# Fitting an antibody to methionine–tRNA ligase

This site on bacterial methionine–tRNA ligase poses a mixed chemical problem. Acidic and basic side chains lie beside greasy patches and exposed backbone, and a binder must compensate for the water it strips from each polar group.

The target sequence is: MKEEISINDFAKIDIRIGTILAAEHVPETDKLIKCTVDLGEEEPRTIVSGIAHLRDPEDLVGKQVPYIANLAPRTIKGIESNGMLLAVGDSDAFALLHPDNDVPSGTAGK

The starting antibody Fv is: VH: QVQLVQSGAEVKKPGASVKVSCKGSGYTFTKYFMHWVRQAPGQRLEWIGEIDPEKGEAKYNQKFKGRVTLTVDISASTAYMELSSLRSEDTAVYYCAREAKSDALDIWGQGTLVTVSS VL: DVVMTQSPLSLPVTPGEPASISCRSSQSLWSTNLGRSLNWYLQKPGQSPQLLIYGVSSRASGVPDRFSGSGSGTDFTLKISRVEAEDVGVYYCMQDFDDPYTFGQGTKVEIK

Backbone model:
Amino acid sequence: MKEEISINDFAKIDIRIGTILAAEHVPETDKLIKCTVDLGEEEPRTIVSGIAHLRDPEDLVGKQVPYIANLAPRTIKGIESNGMLLAVGDSDAFALLHPDNDVPSGTAGK
Amino acid sequence: QVQLVQSGAEVKKPGASVKVSCKGSGYTFTKYFMHWVRQAPGQRLEWIGEIDPEKGEAKYNQKFKGRVTLTVDISASTAYMELSSLRSEDTAVYYCAREAKSDALDIWGQGTLVTVSS
Amino acid sequence: DVVMTQSPLSLPVTPGEPASISCRSSQSLWSTNLGRSLNWYLQKPGQSPQLLIYGVSSRASGVPDRFSGSGSGTDFTLKISRVEAEDVGVYYCMQDFDDPYTFGQGTKVEIK
């Protein structure tokens, strides 16, 4: 089990519902999907996800999922990725999370 | 046949520089990142850095801050690692290794022994 | 840096018997950005490392099916179902999850 955190530690994490507008396999990789994600901002973001072995890109388009929106940018295979998909499980029991109703892109999680 | 062939062994004095070459053959050189890894005698493998041969952009292990430079010559299908300000603890076998589409290092060069002694 | 810890560091085996090598990381090697980022290499005596397992559990091309990888989070295992004489050497786990990429100490497998 991970160490305990305070509510102030949790408050540092900016969780937002994103709508996946486009998704494509990253050439020259087996596992990377490049997603264009609407987070309710002026322009969509690029967020790279290493889940191609678990999901096909075309099955992601149109879905709403939570994102960690304030993760420091990371360059992955030459692509700047701004944020991280929040999901549950890993290779054995992987699942996406969705709001139980559609919400506006960018809706905050708490 | 995919292979990586490295330049020969080098003996250097402290404070000098060394440049190791790694020639790739049997594959499209620009489609795969090249990594450099070293192994000092009796020690574990240590990652030095990687380079995107298409863009010429490199990322380095901060441990080697300012002493290592990775470059490529696309026309010769050859990657280079230059390590400057050599110290005795830089004595090691230096490997180049190609990053597969799986992200793992699937093809390794034969290794280049660099000996740093006064 | 992510610390990779292998056990055992020395593993004498009898041919035909199974072998198991543990690798533990100081942080999780899974994220939805990067997927699973744990690989296994074998360095036979006098040779360069060779890839055995990538992405925790996928065998590299040409690797016999007696080799299998498993694990999640911070705990990973390489298994050899029936050790053969050609399997001697030093086995390394490696993470390519966080910069700098790091290797375990190595597990020397030898015939007893």

All structures and binding outcomes here are computed predictions, not laboratory measurements. HC and LC mark the antibody's heavy and light chains, each numbered sequentially.

## LC Thr32Leu

Problem: Can LC Thr32Leu, in CDR-L1, be regarded as beneficial for engaging the target?

Solution: No, it is predicted to be highly detrimental. Threonine hydrogen-bonds to the backbones of target Gly50 and Leu85 and rests against Leu85. Leucine yields no reliable pose, plausibly because it adds bulk and lacks the hydroxyl.

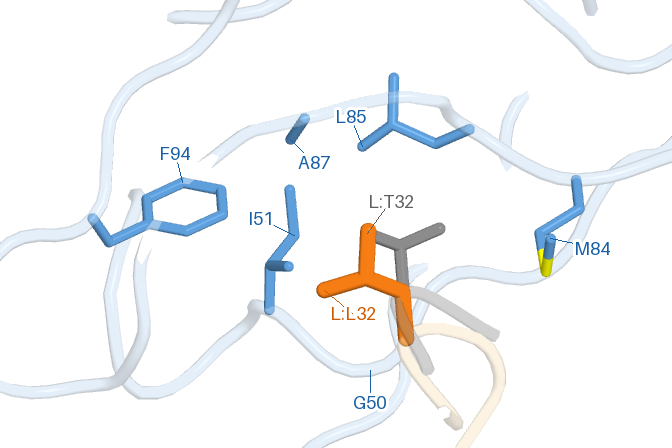
LC Thr32Leu is shown near target Gly50 and Leu85, with the old side chain gray, the new orange and target residues blue. These views use one predicted model apiece and draw its polar contacts as dashes; the text counts only contacts that most of the models share.

## LC Thr32Ala/Asn33Asp

Problem: Would you expect LC Thr32Ala/Asn33Asp to destabilise the complex?

Solution: Yes, severe destabilisation is predicted, with no dependable pose. LC Asn33 normally bonds to the backbones of target Val48, Gly50 and Gly83. Aspartate may bury a charge there while alanine removes the neighbouring hydroxyl, but their effects cannot be separated.

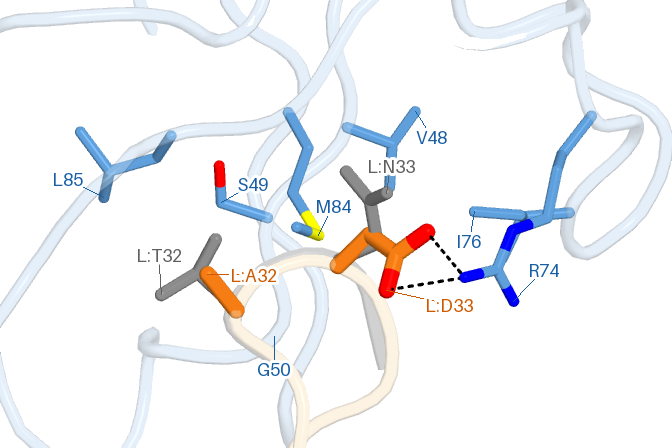
LC Thr32Ala/Asn33Asp is shown with target Val48, Gly50 and Leu85.

## LC Asp98Gly

Problem: Does LC Asp98Gly, in CDR-L3, improve binding?

Solution: No, predicted binding worsens, and the pose becomes uncertain. Aspartate only grazes target Arg74, so contacts explain little. Glycine may loosen the loop or forfeit a longer-range attraction.

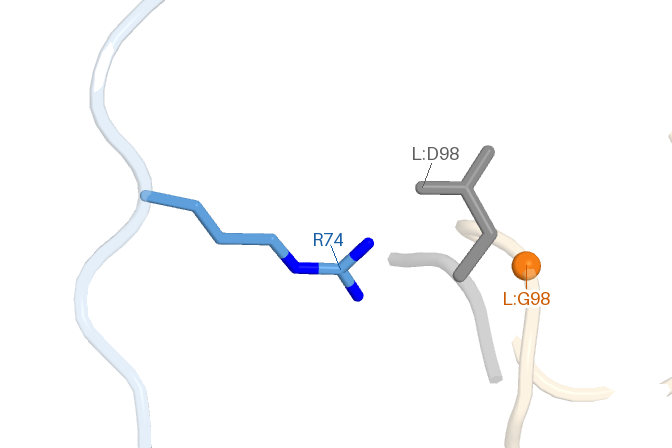
LC Asp98Gly is shown beside target Arg74.

## LC Gly35His

Problem: Does LC Gly35His, in CDR-L1, sacrifice binding strength?

Solution: Yes, predicted strength falls sharply. Glycine just brushes target Lys31 and Gly50, and histidine leaves no convincing pose. The loop may need glycine's small size or backbone freedom.

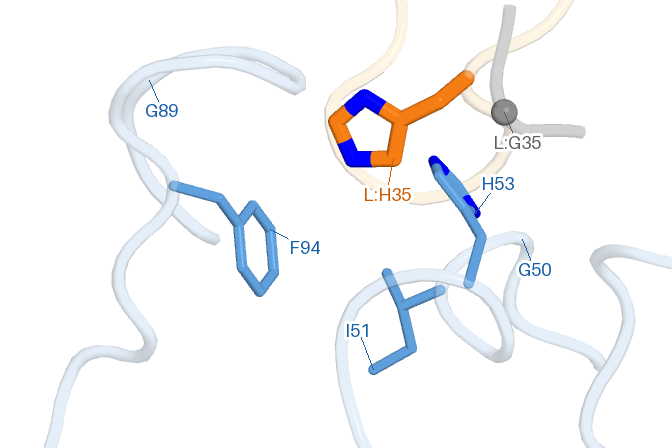
LC Gly35His is shown with target Gly50, Ile51 and His53.

## HC Ala100Arg

Problem: Is HC Ala100Arg, in CDR-H3, an upgrade or a downgrade?

Solution: Neither; it is a predicted sideways move and is not kept. Alanine skims target Lys77, whereas arginine forms a salt bridge with target Asp30. The cost of dehydrating both charges may cancel the gain.

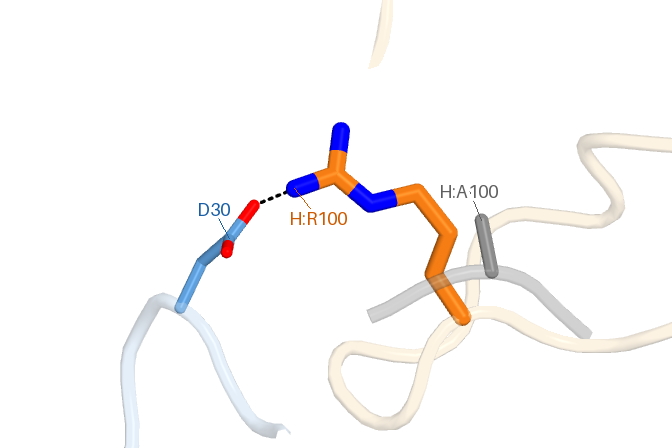
HC Ala100Arg is shown beside target Asp30.

## LC Asn33Ile/Gly35His

Problem: Is LC Asn33Ile/Gly35His beneficial for engaging the target?

Solution: No, it is predicted to be very harmful, with no settled pose. Isoleucine removes an amide that bonds to target backbone, but the histidine alone already causes a large loss. The start remains the running best.

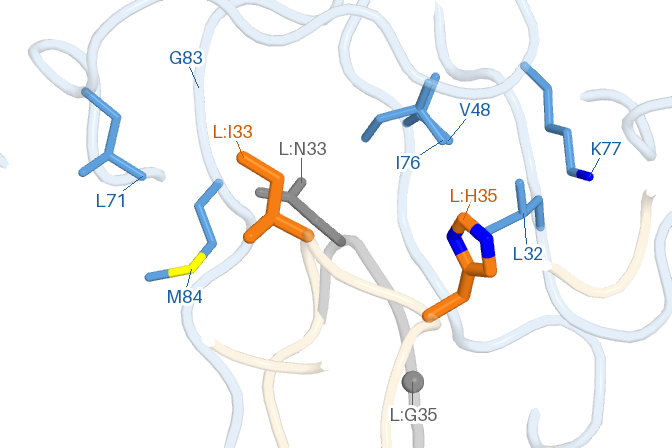
LC Asn33Ile/Gly35His is shown with target Val48, Ile76 and Met84.

## HC Lys101Ser

Problem: Would you expect HC Lys101Ser, in CDR-H3, to destabilise the complex?

Solution: No, stabilisation is predicted, and this candidate becomes the running best. Lysine lies against target Glu28 and Thr29 and bonds backbone to backbone with Asp30. Serine gives up the Glu28 contact but adds a hydrogen bond to Asp30, suggesting that a short, well-placed donor suits this acidic loop.

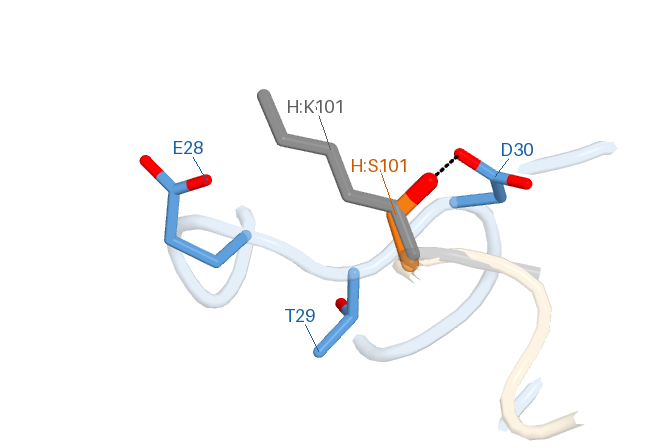
HC Lys101Ser is shown with target Glu28, Thr29 and Asp30.

## LC Asn33Gln

Problem: Does LC Asn33Gln improve binding?

Solution: No, it is roughly neutral in the prediction, so asparagine stays. Glutamine loses the bonds to target Val48 and Gly83, and HC Lys59 now sits near the like-charged target Arg74. The surviving backbone bond to target Gly50 and packing against Ile76 and Met84 may suffice.

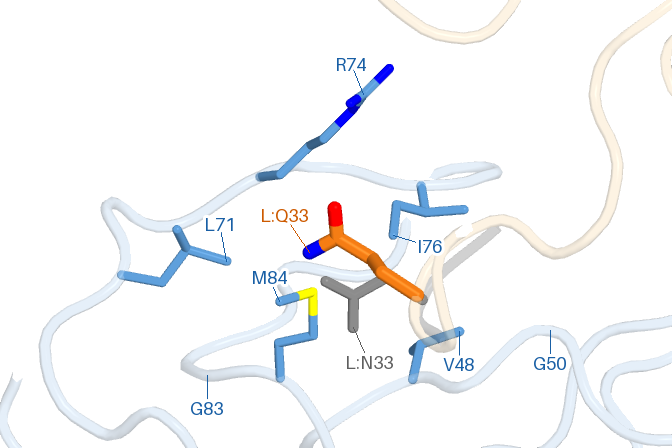
LC Asn33Gln is shown with target Gly50, Ile76 and Met84.

## LC Phe97Leu

Problem: Does LC Phe97Leu, in CDR-L3, sacrifice binding strength?

Solution: Yes, the predicted loss is large, and no trustworthy pose emerges. Phenylalanine bonds to target Arg74 through its backbone, which leucine could also do, so the contacts leave this unexplained.

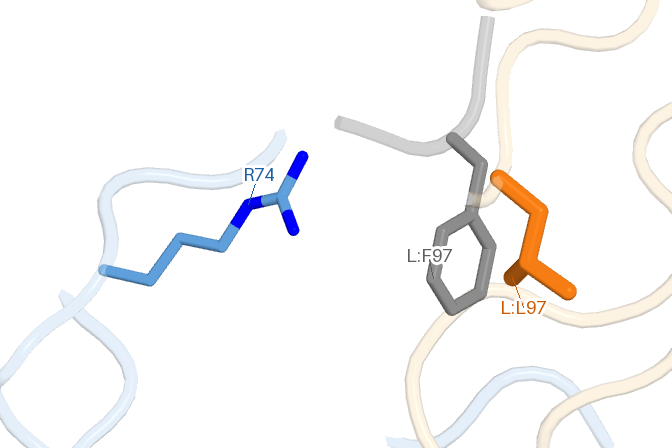
LC Phe97Leu is shown beside target Arg74.

## HC Asp103Leu/LC Phe97Leu

Problem: Is HC Asp103Leu/LC Phe97Leu an upgrade or a downgrade?

Solution: A predicted upgrade, and both substitutions enter the running best. In CDR-H3, HC Leu103 trades a salt bridge with target Lys31 for packing against Lys31 and Leu32. LC Leu97 keeps the backbone bond to target Arg74, which gains a salt bridge with LC Asp99.

Since LC Phe97Leu alone fares badly, HC Asp103Leu accounts for the turnaround. Lysine's long hydrocarbon stem probably makes it a good partner for a nonpolar side chain.

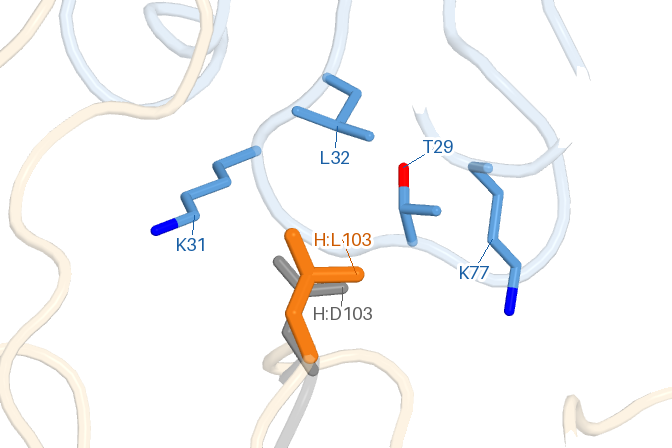
HC Asp103Leu is shown with target Thr29, Lys31 and Leu32.

## LC Asn33Gln revisited

Problem: Can LC Asn33Gln be regarded as beneficial on this background?

Solution: No, it is predicted to be inconsequential and is left out. Glutamine again loses the bonds to target Val48 and Gly83 while keeping its packing. This time it also bonds to target Arg74, without net benefit.

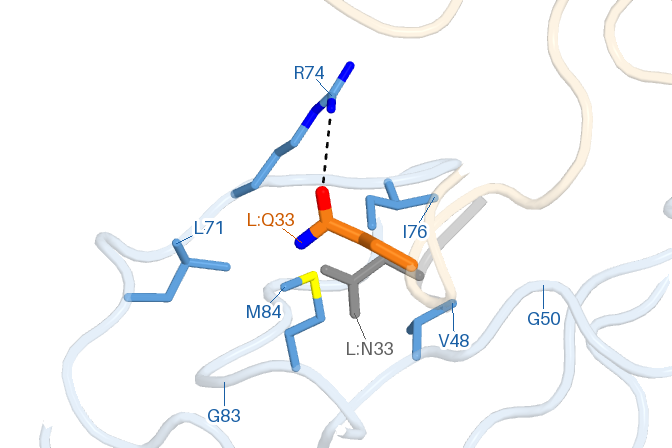
LC Asn33Gln is shown with target Val48, Arg74 and Gly83.

## LC Gly35Tyr

Problem: Would you expect LC Gly35Tyr to destabilise the complex?

Solution: Yes, the modelled complex is greatly destabilised. Glycine hardly contacts the target, yet tyrosine, like histidine, leaves the pose unresolved. This turn of CDR-L1 probably cannot accommodate a ring.

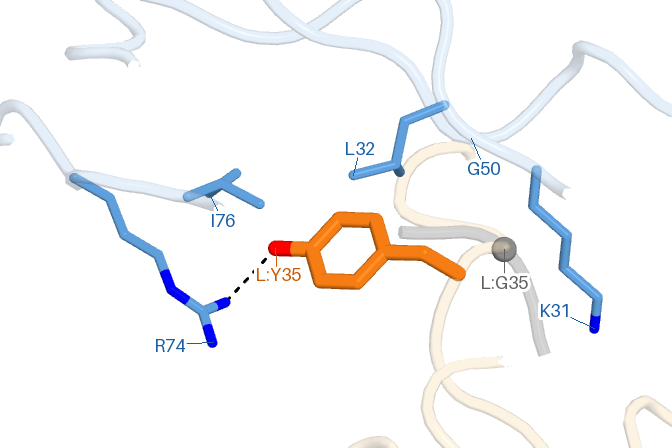
LC Gly35Tyr is shown with target Lys31, Leu32 and Gly50.

## HC Tyr32Arg

Problem: Does HC Tyr32Arg, in CDR-H1, improve binding?

Solution: Yes, predicted binding improves, giving a new running best. Tyrosine has no lasting contact, and arginine only brushes target Glu28. Meanwhile, HC Ser102 loses a backbone bond to target Asp30, and LC Asp99 loses its salt bridge. Attraction to the acidic loop may help, but the contacts do not explain the gain.

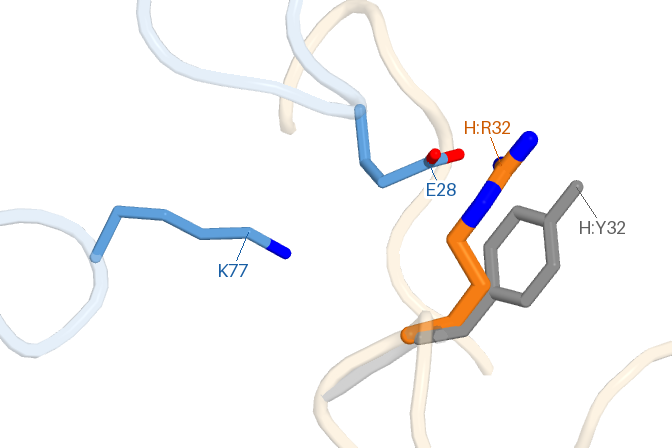
HC Tyr32Arg is shown with target Glu28 and Lys77.

## LC Leu97Ile

Problem: Does LC Leu97Ile sacrifice binding strength?

Solution: No, predicted strength is preserved, though leucine stays. Both isomers bond to target Arg74 through their backbone, so branching appears to matter little.

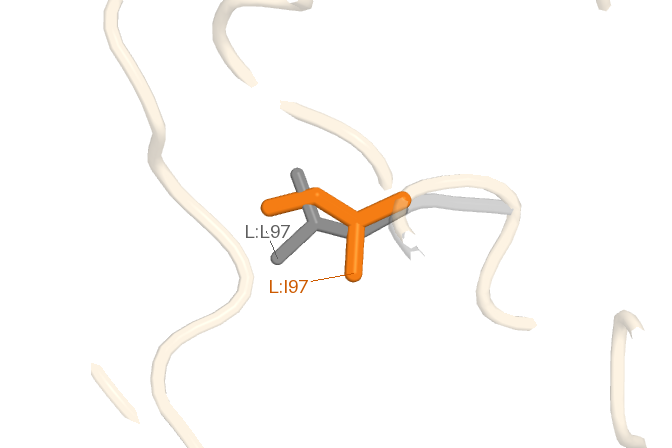
LC Leu97Ile is shown with no target residue close enough to draw.

## HC Ser101His/LC Leu34Phe

Problem: Is HC Ser101His/LC Leu34Phe an upgrade or a downgrade?

Solution: A predicted downgrade. Histidine swaps serine's side-chain bond to target Asp30 for one to Glu28, while phenylalanine, in CDR-L1, adds packing against target Arg74.

Elsewhere, LC Asp98 gains a salt bridge with target Arg74, and HC Leu103 exchanges target Lys31 for Ile76. LC Trp30 and LC Asn33 lose hold of target Asp90 and Val48, respectively. The rings may shift the fit, though neither can be blamed alone.

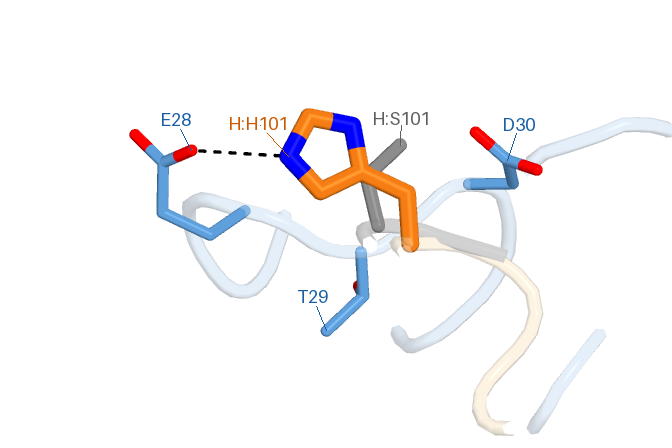
HC Ser101His is shown with target Glu28, Thr29 and Asp30.

## HC Ser101Asn/LC Arg36Tyr

Problem: Is HC Ser101Asn/LC Arg36Tyr beneficial for engaging the target?

Solution: No, predicted binding barely changes, and neither is kept. Asparagine loses the side-chain bond to target Asp30 but touches Glu28. In CDR-L1, tyrosine replaces arginine's contact with target Ser91 with packing and a hydrogen bond at Asp90. Both positions retain their backbone bonds, and the trades may balance.

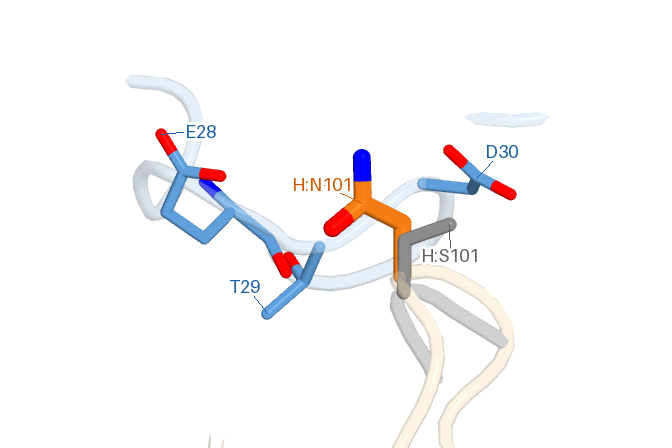
HC Ser101Asn is shown with target Glu28, Thr29 and Asp30.

## LC Asn33Ile

Problem: Would you expect LC Asn33Ile alone to destabilise the complex?

Solution: Yes, destabilisation is predicted. Isoleucine keeps contact with target Gly50 and Met84 but loses Val48, Gly83 and Ile76. Glutamine gives up the same two hydrogen bonds harmlessly, so the likelier cause is lost Ile76 packing or a branched, nonpolar group amid polar backbone.

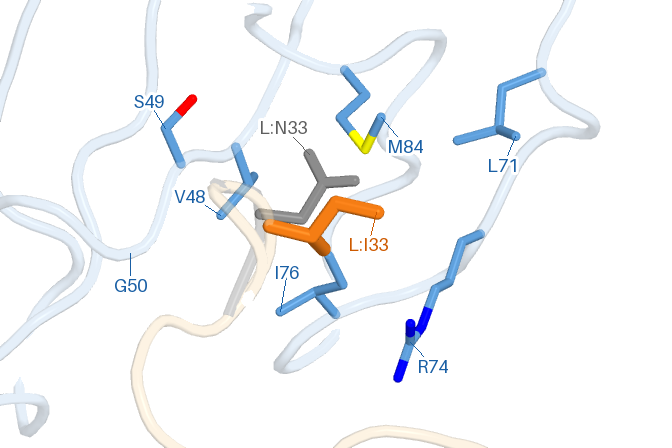
LC Asn33Ile is shown with target Val48, Gly50, Ile76 and Met84.

## The overall best

The best candidate carries HC Tyr32Arg/Lys101Ser/Asp103Leu and LC Phe97Leu, and is predicted to bind far better than the start, with a confidently modelled interface.

Its sequence is: VH: QVQLVQSGAEVKKPGASVKVSCKGSGYTFTKRFMHWVRQAPGQRLEWIGEIDPEKGEAKYNQKFKGRVTLTVDISASTAYMELSSLRSEDTAVYYCAREASSLALDIWGQGTLVTVSS VL: DVVMTQSPLSLPVTPGEPASISCRSSQSLWSTNLGRSLNWYLQKPGQSPQLLIYGVSSRASGVPDRFSGSGSGTDFTLKISRVEAEDVGVYYCMQDLDDPYTFGQGTKVEIK

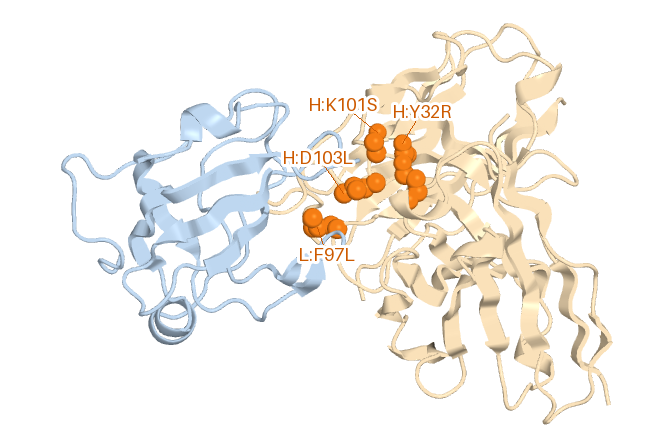
The final complex is shown with the target pale blue, the binder pale orange and the substituted side chains as orange spheres.

## What this target wants

The predictions favour a CDR-L1 that grips target backbone around Gly50, using threonine at LC 32, an amide at LC 33 and glycine at LC 35. Around them, LC Trp30 covers target Asp90 and Phe94, and the backbones of LC Leu34 and LC Arg36 bond to target Lys31. LC 97 offers its backbone to target Arg74, and accepts leucine or isoleucine alongside HC Leu103.

On the heavy chain, they favour a small donor at HC 101 for target Asp30, a nonpolar side chain at HC 103 against target Lys31 and Leu32, and arginine at HC 32. Salt bridges join HC Lys31 to target Glu28 and HC Glu99 to target Lys77.

They argue against rings at LC 35, leucine at LC 32, isoleucine at LC 33, glycine at LC 98 and LC Leu97 paired with HC Asp103. An extra salt bridge alone does not assure better predicted binding.